The target is the uncharacterized protein C22F3.15 from Schizosaccharomyces pombe.

Target sequence: MYNTYAIIVHVSKLRNSHLFANASAIPNLQAVIRKKLLDSMKSRQKDVASTLKVFLSEIEYANKSSKPVTTDLDVLRVLKKNIKKRKQAIEQFRKAERLDLAEKEESQIQTLRQFLPEHASNI

Starting nanobody, numbered sequentially along the chain: QVQLVETGGGLVQPGGSLRLSCTASGFPISKLTLRWVRQAPGKGLEWLSGILKLGSVITYADSVKGRFTISRDNAKNTLYLQMNSLQPDDTAVYFCAAYRSAGGSGGSPGRGKNYWGQGTQVTVSS

Modelled complex:
Amino acid sequence: MYNTYAIIVHVSKLRNSHLFANASAIPNLQAVIRKKLLDSMKSRQKDVASTLKVFLSEIEYANKSSKPVTTDLDVLRVLKKNIKKRKQAIEQFRKAERLDLAEKEESQIQTLRQFLPEHASNI
Amino acid sequence: QVQLVETGGGLVQPGGSLRLSCTASGFPISKLTLRWVRQAPGKGLEWLSGILKLGSVITYADSVKGRFTISRDNAKNTLYLQMNSLQPDDTAVYFCAAYRSAGGSGGSPGRGKNYWGQGTQVTVSS
């Protein structure tokens, strides 16, 4: 276990306070997503919960493979890939005249986009 | 009942631009999946662009990608199509269409309703 205090002292020897505020004290993204899942289950938001369960299952499956998801950057890559696959499904549903299913995919994309940083939210 | 009226068509020279508007009445467009479709003389319908109900997914046909931009203004209840770099083969009647889902979490497939405007003529000619 790495001490946050020791990390802050090391960073301050380098340059400035902006780095220590962001780099080591922020909860990891996977934990933020798990908290949202728990909150959505408590508030009975079943569609949100189902979307997050499926996403977290993809993370857990990847962690049992040769390509583990261990960093926030890894989680962001999986988020972006998942959203891209859902946009591809939307196009397929549109061509099949299944706009009902396309709208469901959009709702799931909107759930997942809330975890993207601002500069990546346009995907 | 959702009613759709397209405006903004007309005659334009090749390379020119037009902005089409589609004003909805009877239902908020923020709750509709919206799209533009065109019909060239003697041809079938060609889907051009769509914006899904939540406004967060926008798609374009390859034939218009980069030249056309779909947008909506929920406060004015109006859908737009900005068309740039127009060419003679863009000549068509342009329709807006709206899909209103049946509501609920998953109902029967195809139970939503589609609404169409009467169309607006766009002619690209020198």

All structures and outcomes here come from computation, not experiment.

## Step 1: Leu54Phe/Val57Tyr/Pro109His

Problem: In the binder's CDR2 loop, Leu54 lies against target Glu106, Ser107 and Gln110, and Val57 against Ile90 and Glu106. Pro109 in CDR3 only grazes the target. Would you expect Leu54Phe/Val57Tyr/Pro109His to bind less or more avidly than the starting baseline?

Solution: Less avidly, by prediction. Phe54 keeps the same partners and Tyr57 reaches target Lys87 and Glu91, but binder Ser56 loses its backbone hydrogen bond to target Arg113. The larger rings may shift the loop.

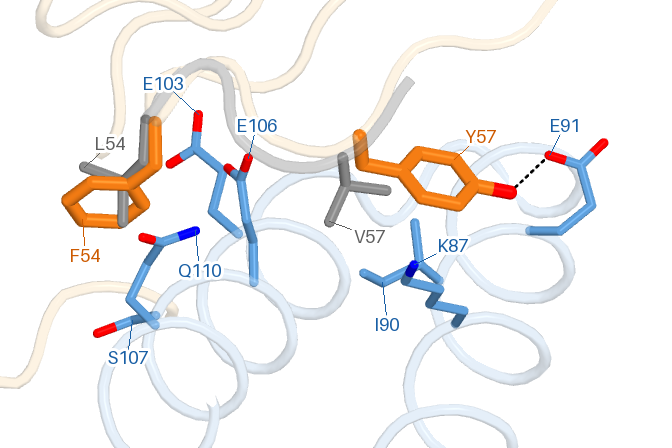
Leu54Phe/Val57Tyr near target Ile90, Glu91, Glu106 and Gln110, with old side chains gray, new ones orange and target residues blue. Each close-up shows one of several predicted models, with close polar atoms joined by dashes; some don't hold up in repeat predictions, and the text doesn't count them.

## Step 2: Leu52Asn/Leu54Lys/Val57Arg

Problem: Binder Leu52 rests on target Ile90, Ala102 and Glu106, sharing that last partner with Leu54 and Val57. If built, would Leu52Asn/Leu54Lys/Val57Arg beat the baseline?

Solution: Probably not; it is predicted to fall far short. No reliable binding arrangement emerges. Making three nonpolar side chains polar plausibly spoils their fit against the target's helices.

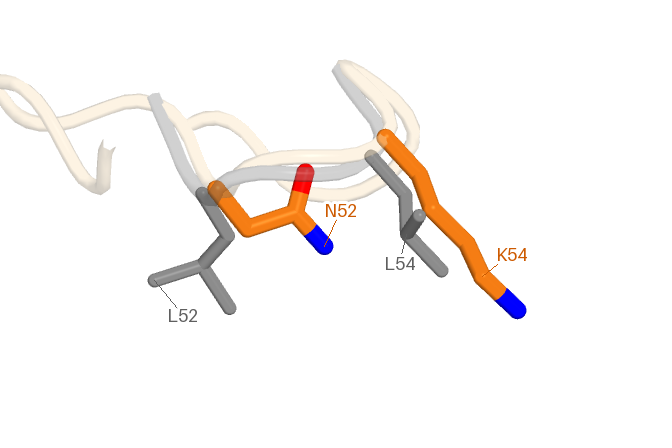
The binder's Leu52Asn and Leu54Lys mutations.

## Step 3: Gly55Thr/Tyr99Gln/Asn114His

Problem: The backbone of binder Gly55 hydrogen-bonds to target Glu106. Binder Tyr99 covers target Leu99, Asp100 and Glu103, while Asn114 brushes that leucine. Is Gly55Thr/Tyr99Gln/Asn114His likely to make the binder stickier?

Solution: No, it is predicted to be far less sticky, and its placement is uncertain. Threonine may strain the turn, or glutamine may poorly replace the ring.

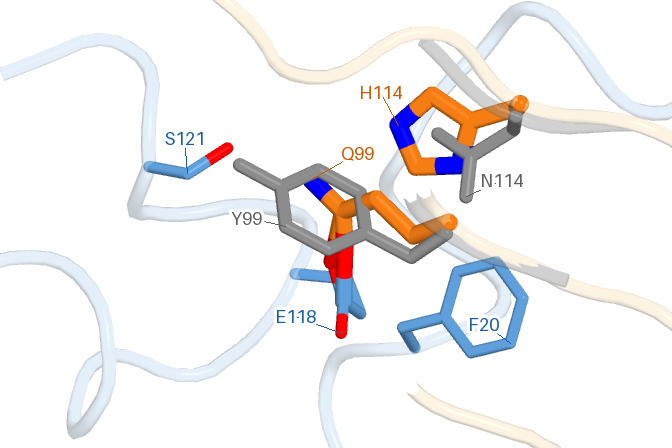
Tyr99Gln/Asn114His with target Phe20, Glu118 and Ser121.

## Step 4: Ser56Lys/Pro109Glu/Asn114Tyr

Problem: Binder Ser56 hydrogen-bonds to target Glu106 and Arg113, whereas Pro109 and Asn114 hardly reach the target. Is Ser56Lys/Pro109Glu/Asn114Tyr worth pursuing?

Solution: No, predicted binding is much worse, with no trustworthy geometry. Target Arg113 might repel the lysine, but the other mutations could also be responsible.

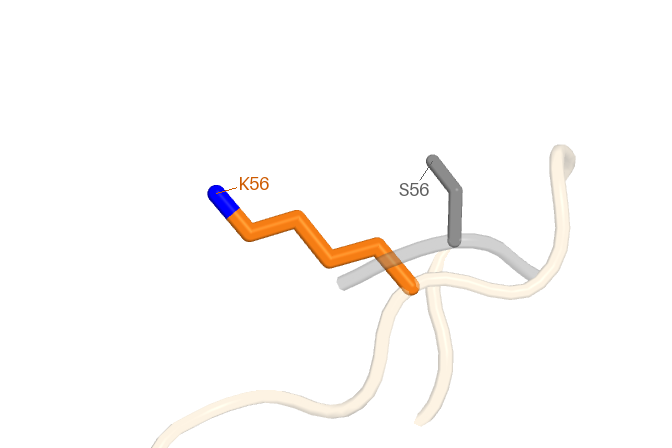
The binder's Ser56Lys mutation.

## Step 5: Ser101Lys

Problem: Binder Ser101 skims target Glu103. If we swap in Ser101Lys, does the binder hold on any differently?

Solution: Not really; the modelled hold is similar, and the baseline stays. Lysine also only skims Glu103, so nearby opposite charges do not guarantee a salt bridge.

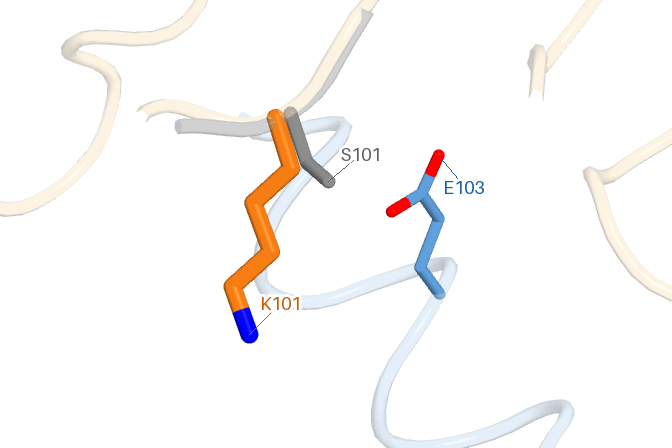
Ser101Lys beside target Glu103.

## Step 6: Thr33Ser

Problem: Thr33 in CDR1 touches target Leu99 and hydrogen-bonds to Glu103. Can you tell whether Thr33Ser binds less or more avidly?

Solution: More avidly, as computed, and it becomes the baseline. Serine, one methyl group smaller, keeps the hydrogen bond and gives up the Leu99 contact. These contacts do not explain the gain.

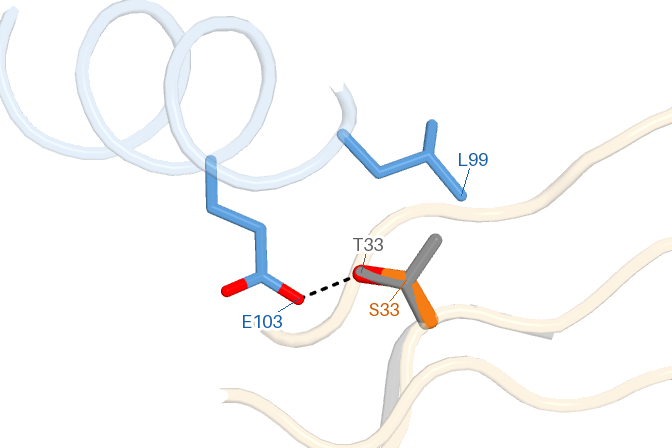
Thr33Ser beside target Leu99 and Glu103.

## Step 7: Ser56Leu/Ile58Lys/Asn114Asp

Problem: Binder Ser56 hydrogen-bonds to target Glu106 and Arg113, while binder Ile58 and Asn114 have no lasting partners. Would Ser56Leu/Ile58Lys/Asn114Asp, once built, beat the baseline?

Solution: Most likely, yes; predicted binding improves, and all three mutations carry forward. Leu56 keeps the backbone bond to target Glu106 and nestles against Glu106, Ile109, Gln110 and Arg113. Long polar side chains have carbon-rich stems, which may suit leucine. The other new residues make no stable contact, though this step cannot apportion credit.

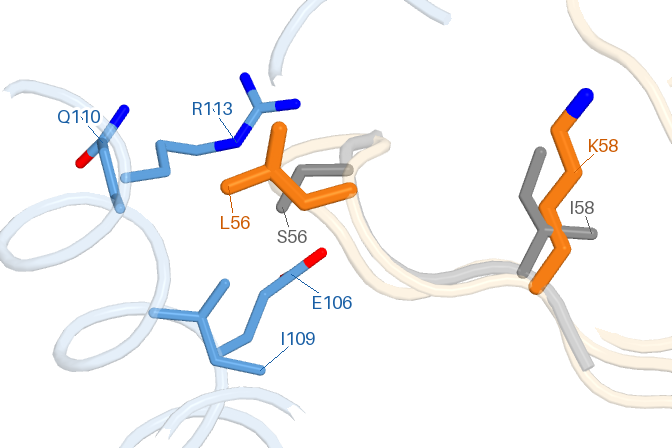
Ser56Leu/Ile58Lys with target Glu106, Ile109, Gln110 and Arg113.

## Step 8: Lys53Asn

Problem: Binder Lys53 forms a salt bridge with target Glu103 and a backbone hydrogen bond to Glu106. Is Lys53Asn likely to add stickiness?

Solution: No, predicted stickiness is about unchanged, and lysine stays. Asparagine loses the bridge but retains the backbone bond and Glu103 packing, while binder Pro109 meets target Asp100 and Leu101. The bridge may be dispensable, or its loss offset.

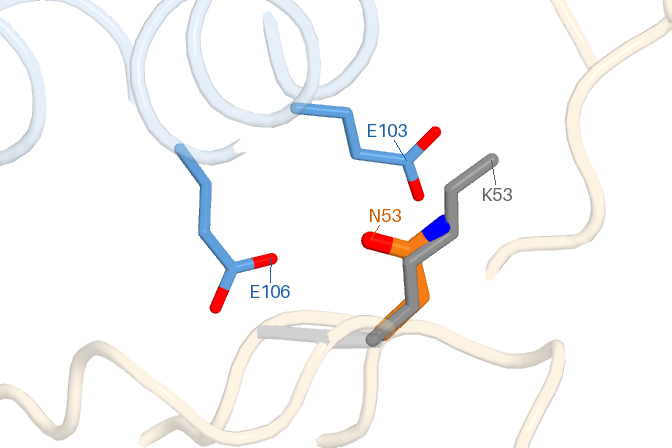
Lys53Asn beside target Glu103 and Glu106.

## Step 9: Ser33Thr/Leu56Ser/Lys58Ile

Problem: Binder Ser33 bonds to target Glu103, Leu56 lies along the Glu106 helix, and Lys58 has no regular partner. Does Ser33Thr/Leu56Ser/Lys58Ile merit pursuing?

Solution: No, it is predicted to bind worse. Thr33 regains target Leu99, and Ser56 trades leucine's packing for hydrogen bonds to target Glu106 and Arg113. That exchange is a plausible cause, though not an isolated one.

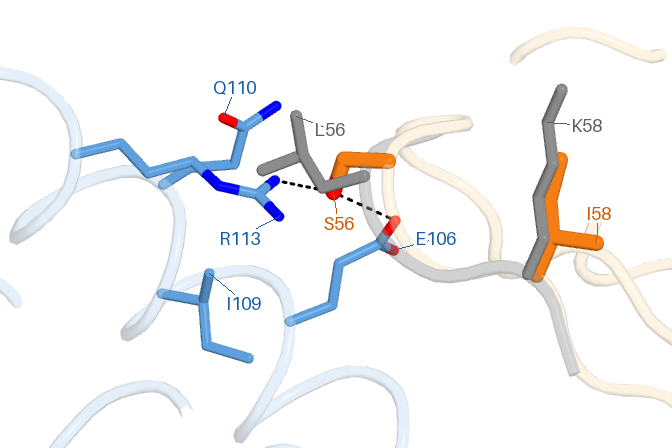
Leu56Ser/Lys58Ile with target Glu106, Ile109, Gln110 and Arg113.

## Step 10: Leu52Tyr

Problem: Binder Leu52 sits against target Ile90, Ala102 and Glu106. With Leu52Tyr swapped in, does the hold change?

Solution: Not appreciably in the prediction, so leucine remains. Tyrosine touches the same residues, suggesting that a ring can also cover this largely nonpolar patch.

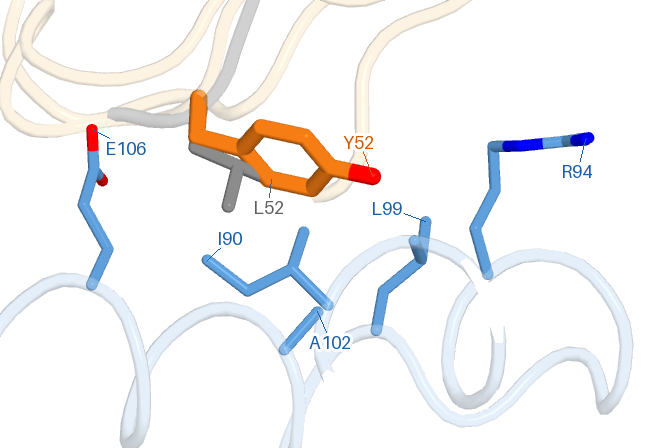
Leu52Tyr near target Ile90, Ala102 and Glu106.

## Step 11: Ser33Thr/Gly104Ser/Asp114Asn

Problem: Binder Ser33 bonds to target Glu103, while binder Gly104 and Asp114 lack stable contacts. Would you say Ser33Thr/Gly104Ser/Asp114Asn binds less or more avidly?

Solution: About equally avidly, by prediction, and the baseline stands. Thr33 keeps the bond and adds target Leu99; the others remain unengaged. Serine's earlier advantage may depend on the surrounding sequence.

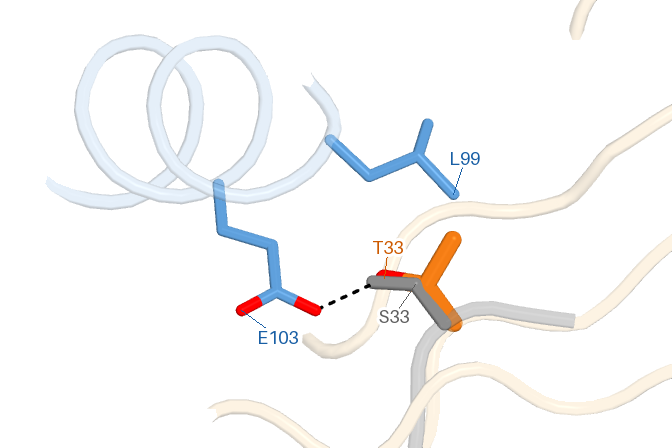
Ser33Thr beside target Leu99 and Glu103.

## Step 12: Leu56His

Problem: Binder Leu56 contacts target Glu106, Ile109, Gln110 and Arg113. Assuming Leu56His were built, would it beat the baseline?

Solution: Probably not; its computed binding falls short. Histidine gains a hydrogen bond to target Arg113 but loses touch with Ile109. This single mutation suggests that the site values a nonpolar side chain above an extra hydrogen bond.

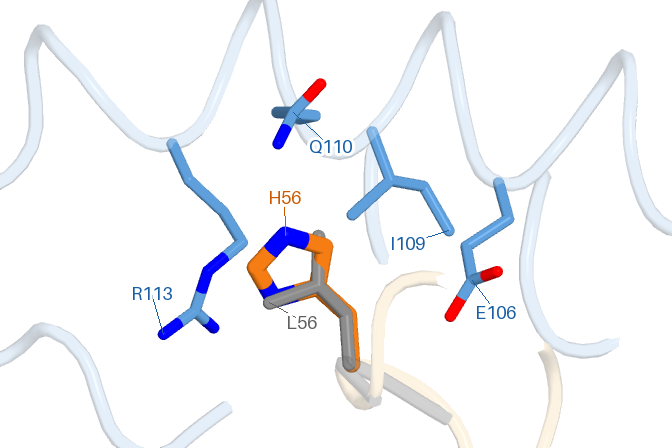
Leu56His among target Glu106, Ile109, Gln110 and Arg113.

## Step 13: Leu56Ile/Tyr99His/Arg100Leu

Problem: Binder Leu56 lines the target's Glu106 helix, and binder Tyr99 covers target Leu99, Asp100 and Glu103. Binder Arg100 has no consistent partner. Is Leu56Ile/Tyr99His/Arg100Leu likely to be stickier?

Solution: No, it is predicted to be much the same and is not kept. Ile56 loses target Ile109, so that contact seems inessential. His99 retains only target Leu99, but a new hydrogen bond from binder Ser101 to target Glu103 may compensate.

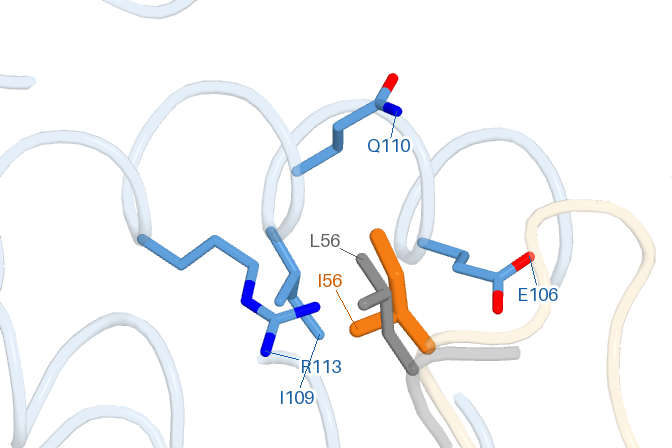
Leu56Ile among target Glu106, Ile109, Gln110 and Arg113.

## Step 14: Ser108Gly/Pro109Gly/Lys113Arg

Problem: In CDR3, Ser108, Pro109 and Lys113 make no persistent target contact. Is Ser108Gly/Pro109Gly/Lys113Arg worth pursuing?

Solution: Yes, predicted binding is slightly better, and all three join the baseline. Gly108 merely grazes target Lys104, which hardly explains the gain. The glycines may let the loop settle more easily.

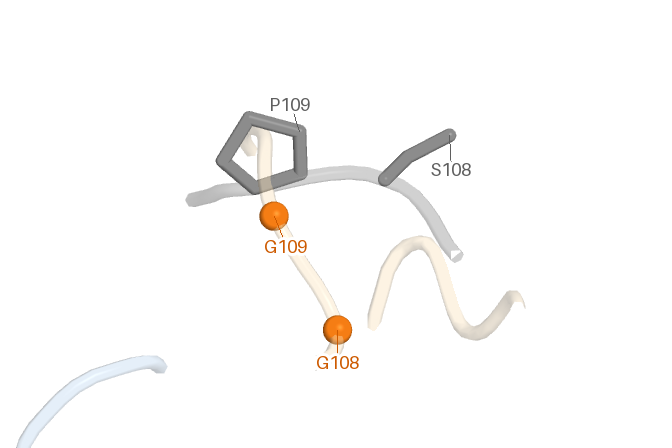
The binder's Ser108Gly and Pro109Gly mutations.

## Step 15: Asp114Thr

Problem: Binder Asp114 has no settled target partner. If we introduce Asp114Thr, does the binder hold on differently?

Solution: Not really, as modelled, so aspartate stays. Threonine finds no partner either, and new contacts elsewhere, including a backbone bond from binder Ser105 to target Lys104, bring no evident benefit.

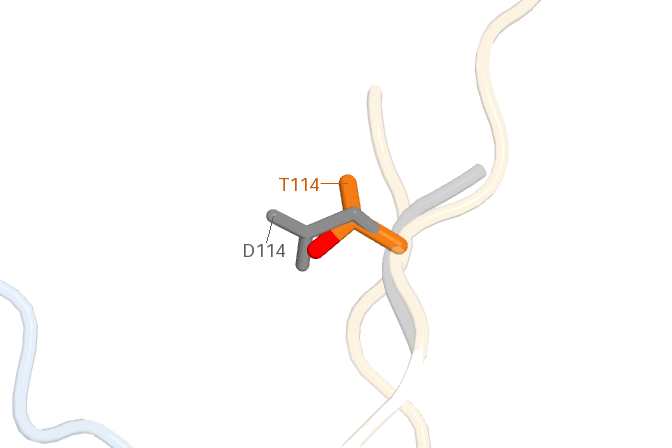
The binder's Asp114Thr mutation.

## Step 16: Ser33Thr/Lys58Ile/Gly109Pro

Problem: Of binder Ser33, Lys58 and Gly109, only the serine reliably engages the target, at Glu103. Would you expect Ser33Thr/Lys58Ile/Gly109Pro to bind less or more avidly?

Solution: About equally avidly, as computed, leaving the baseline unchanged. Thr33 again meets target Leu99, and Pro109 brushes target Asp100. Step 9 shares two of these mutations, which points to Leu56Ser as the likely cause of that loss.

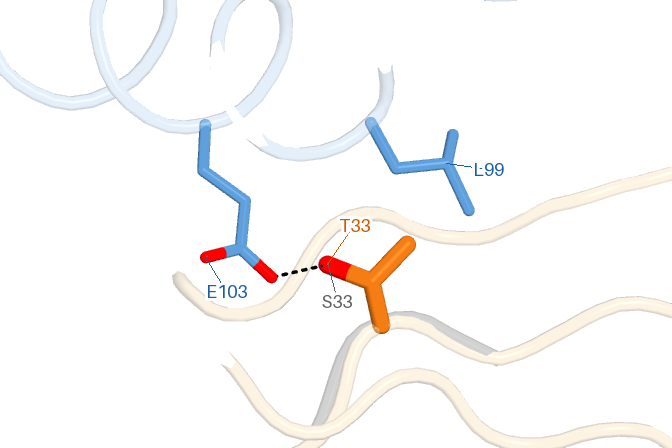
Ser33Thr with target Leu99 and Glu103.

## What the predictions favor

The best design, from step 14, carries Thr33Ser/Ser56Leu/Ile58Lys/Ser108Gly/Pro109Gly/Lys113Arg/Asn114Asp. It is predicted to bind far better than the start, with a confidently modelled interface.

Final sequence: QVQLVETGGGLVQPGGSLRLSCTASGFPISKLSLRWVRQAPGKGLEWLSGILKLGLVKTYADSVKGRFTISRDNAKNTLYLQMNSLQPDDTAVYFCAAYRSAGGSGGGGGRGRDYWGQGTQVTVSS

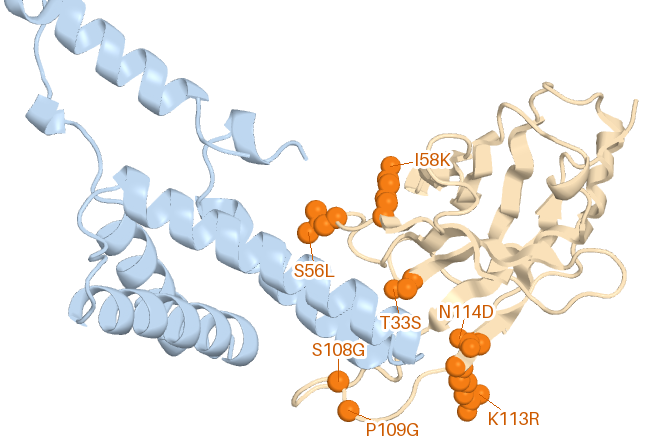
The final complex, with the target pale blue, the binder pale orange and mutated side chains as orange spheres.

The predictions favor a CDR2 whose backbone, from positions 53 to 57, hydrogen-bonds to target Glu106, surrounded by the binder's nonpolar Leu52, Leu54, Leu56 and Val57. The clearest preference is at 56, where leucine outperforms histidine and isoleucine appears acceptable. Position 52 tolerates tyrosine, and 53 need not be charged.

Elsewhere, a small hydroxyl side chain at binder position 33 bonds to target Glu103, with serine sometimes preferable. Binder Tyr99 covers target Leu99, and framework Trp47, never varied, rests on target Arg94.

The combinations to avoid make CDR2's nonpolar residues polar, put rings at both 54 and 57, replace Gly55 together with Tyr99, or place lysine at 56, though each warning comes from grouped mutations. Extra hydrogen bonds alone do not reliably improve predicted binding.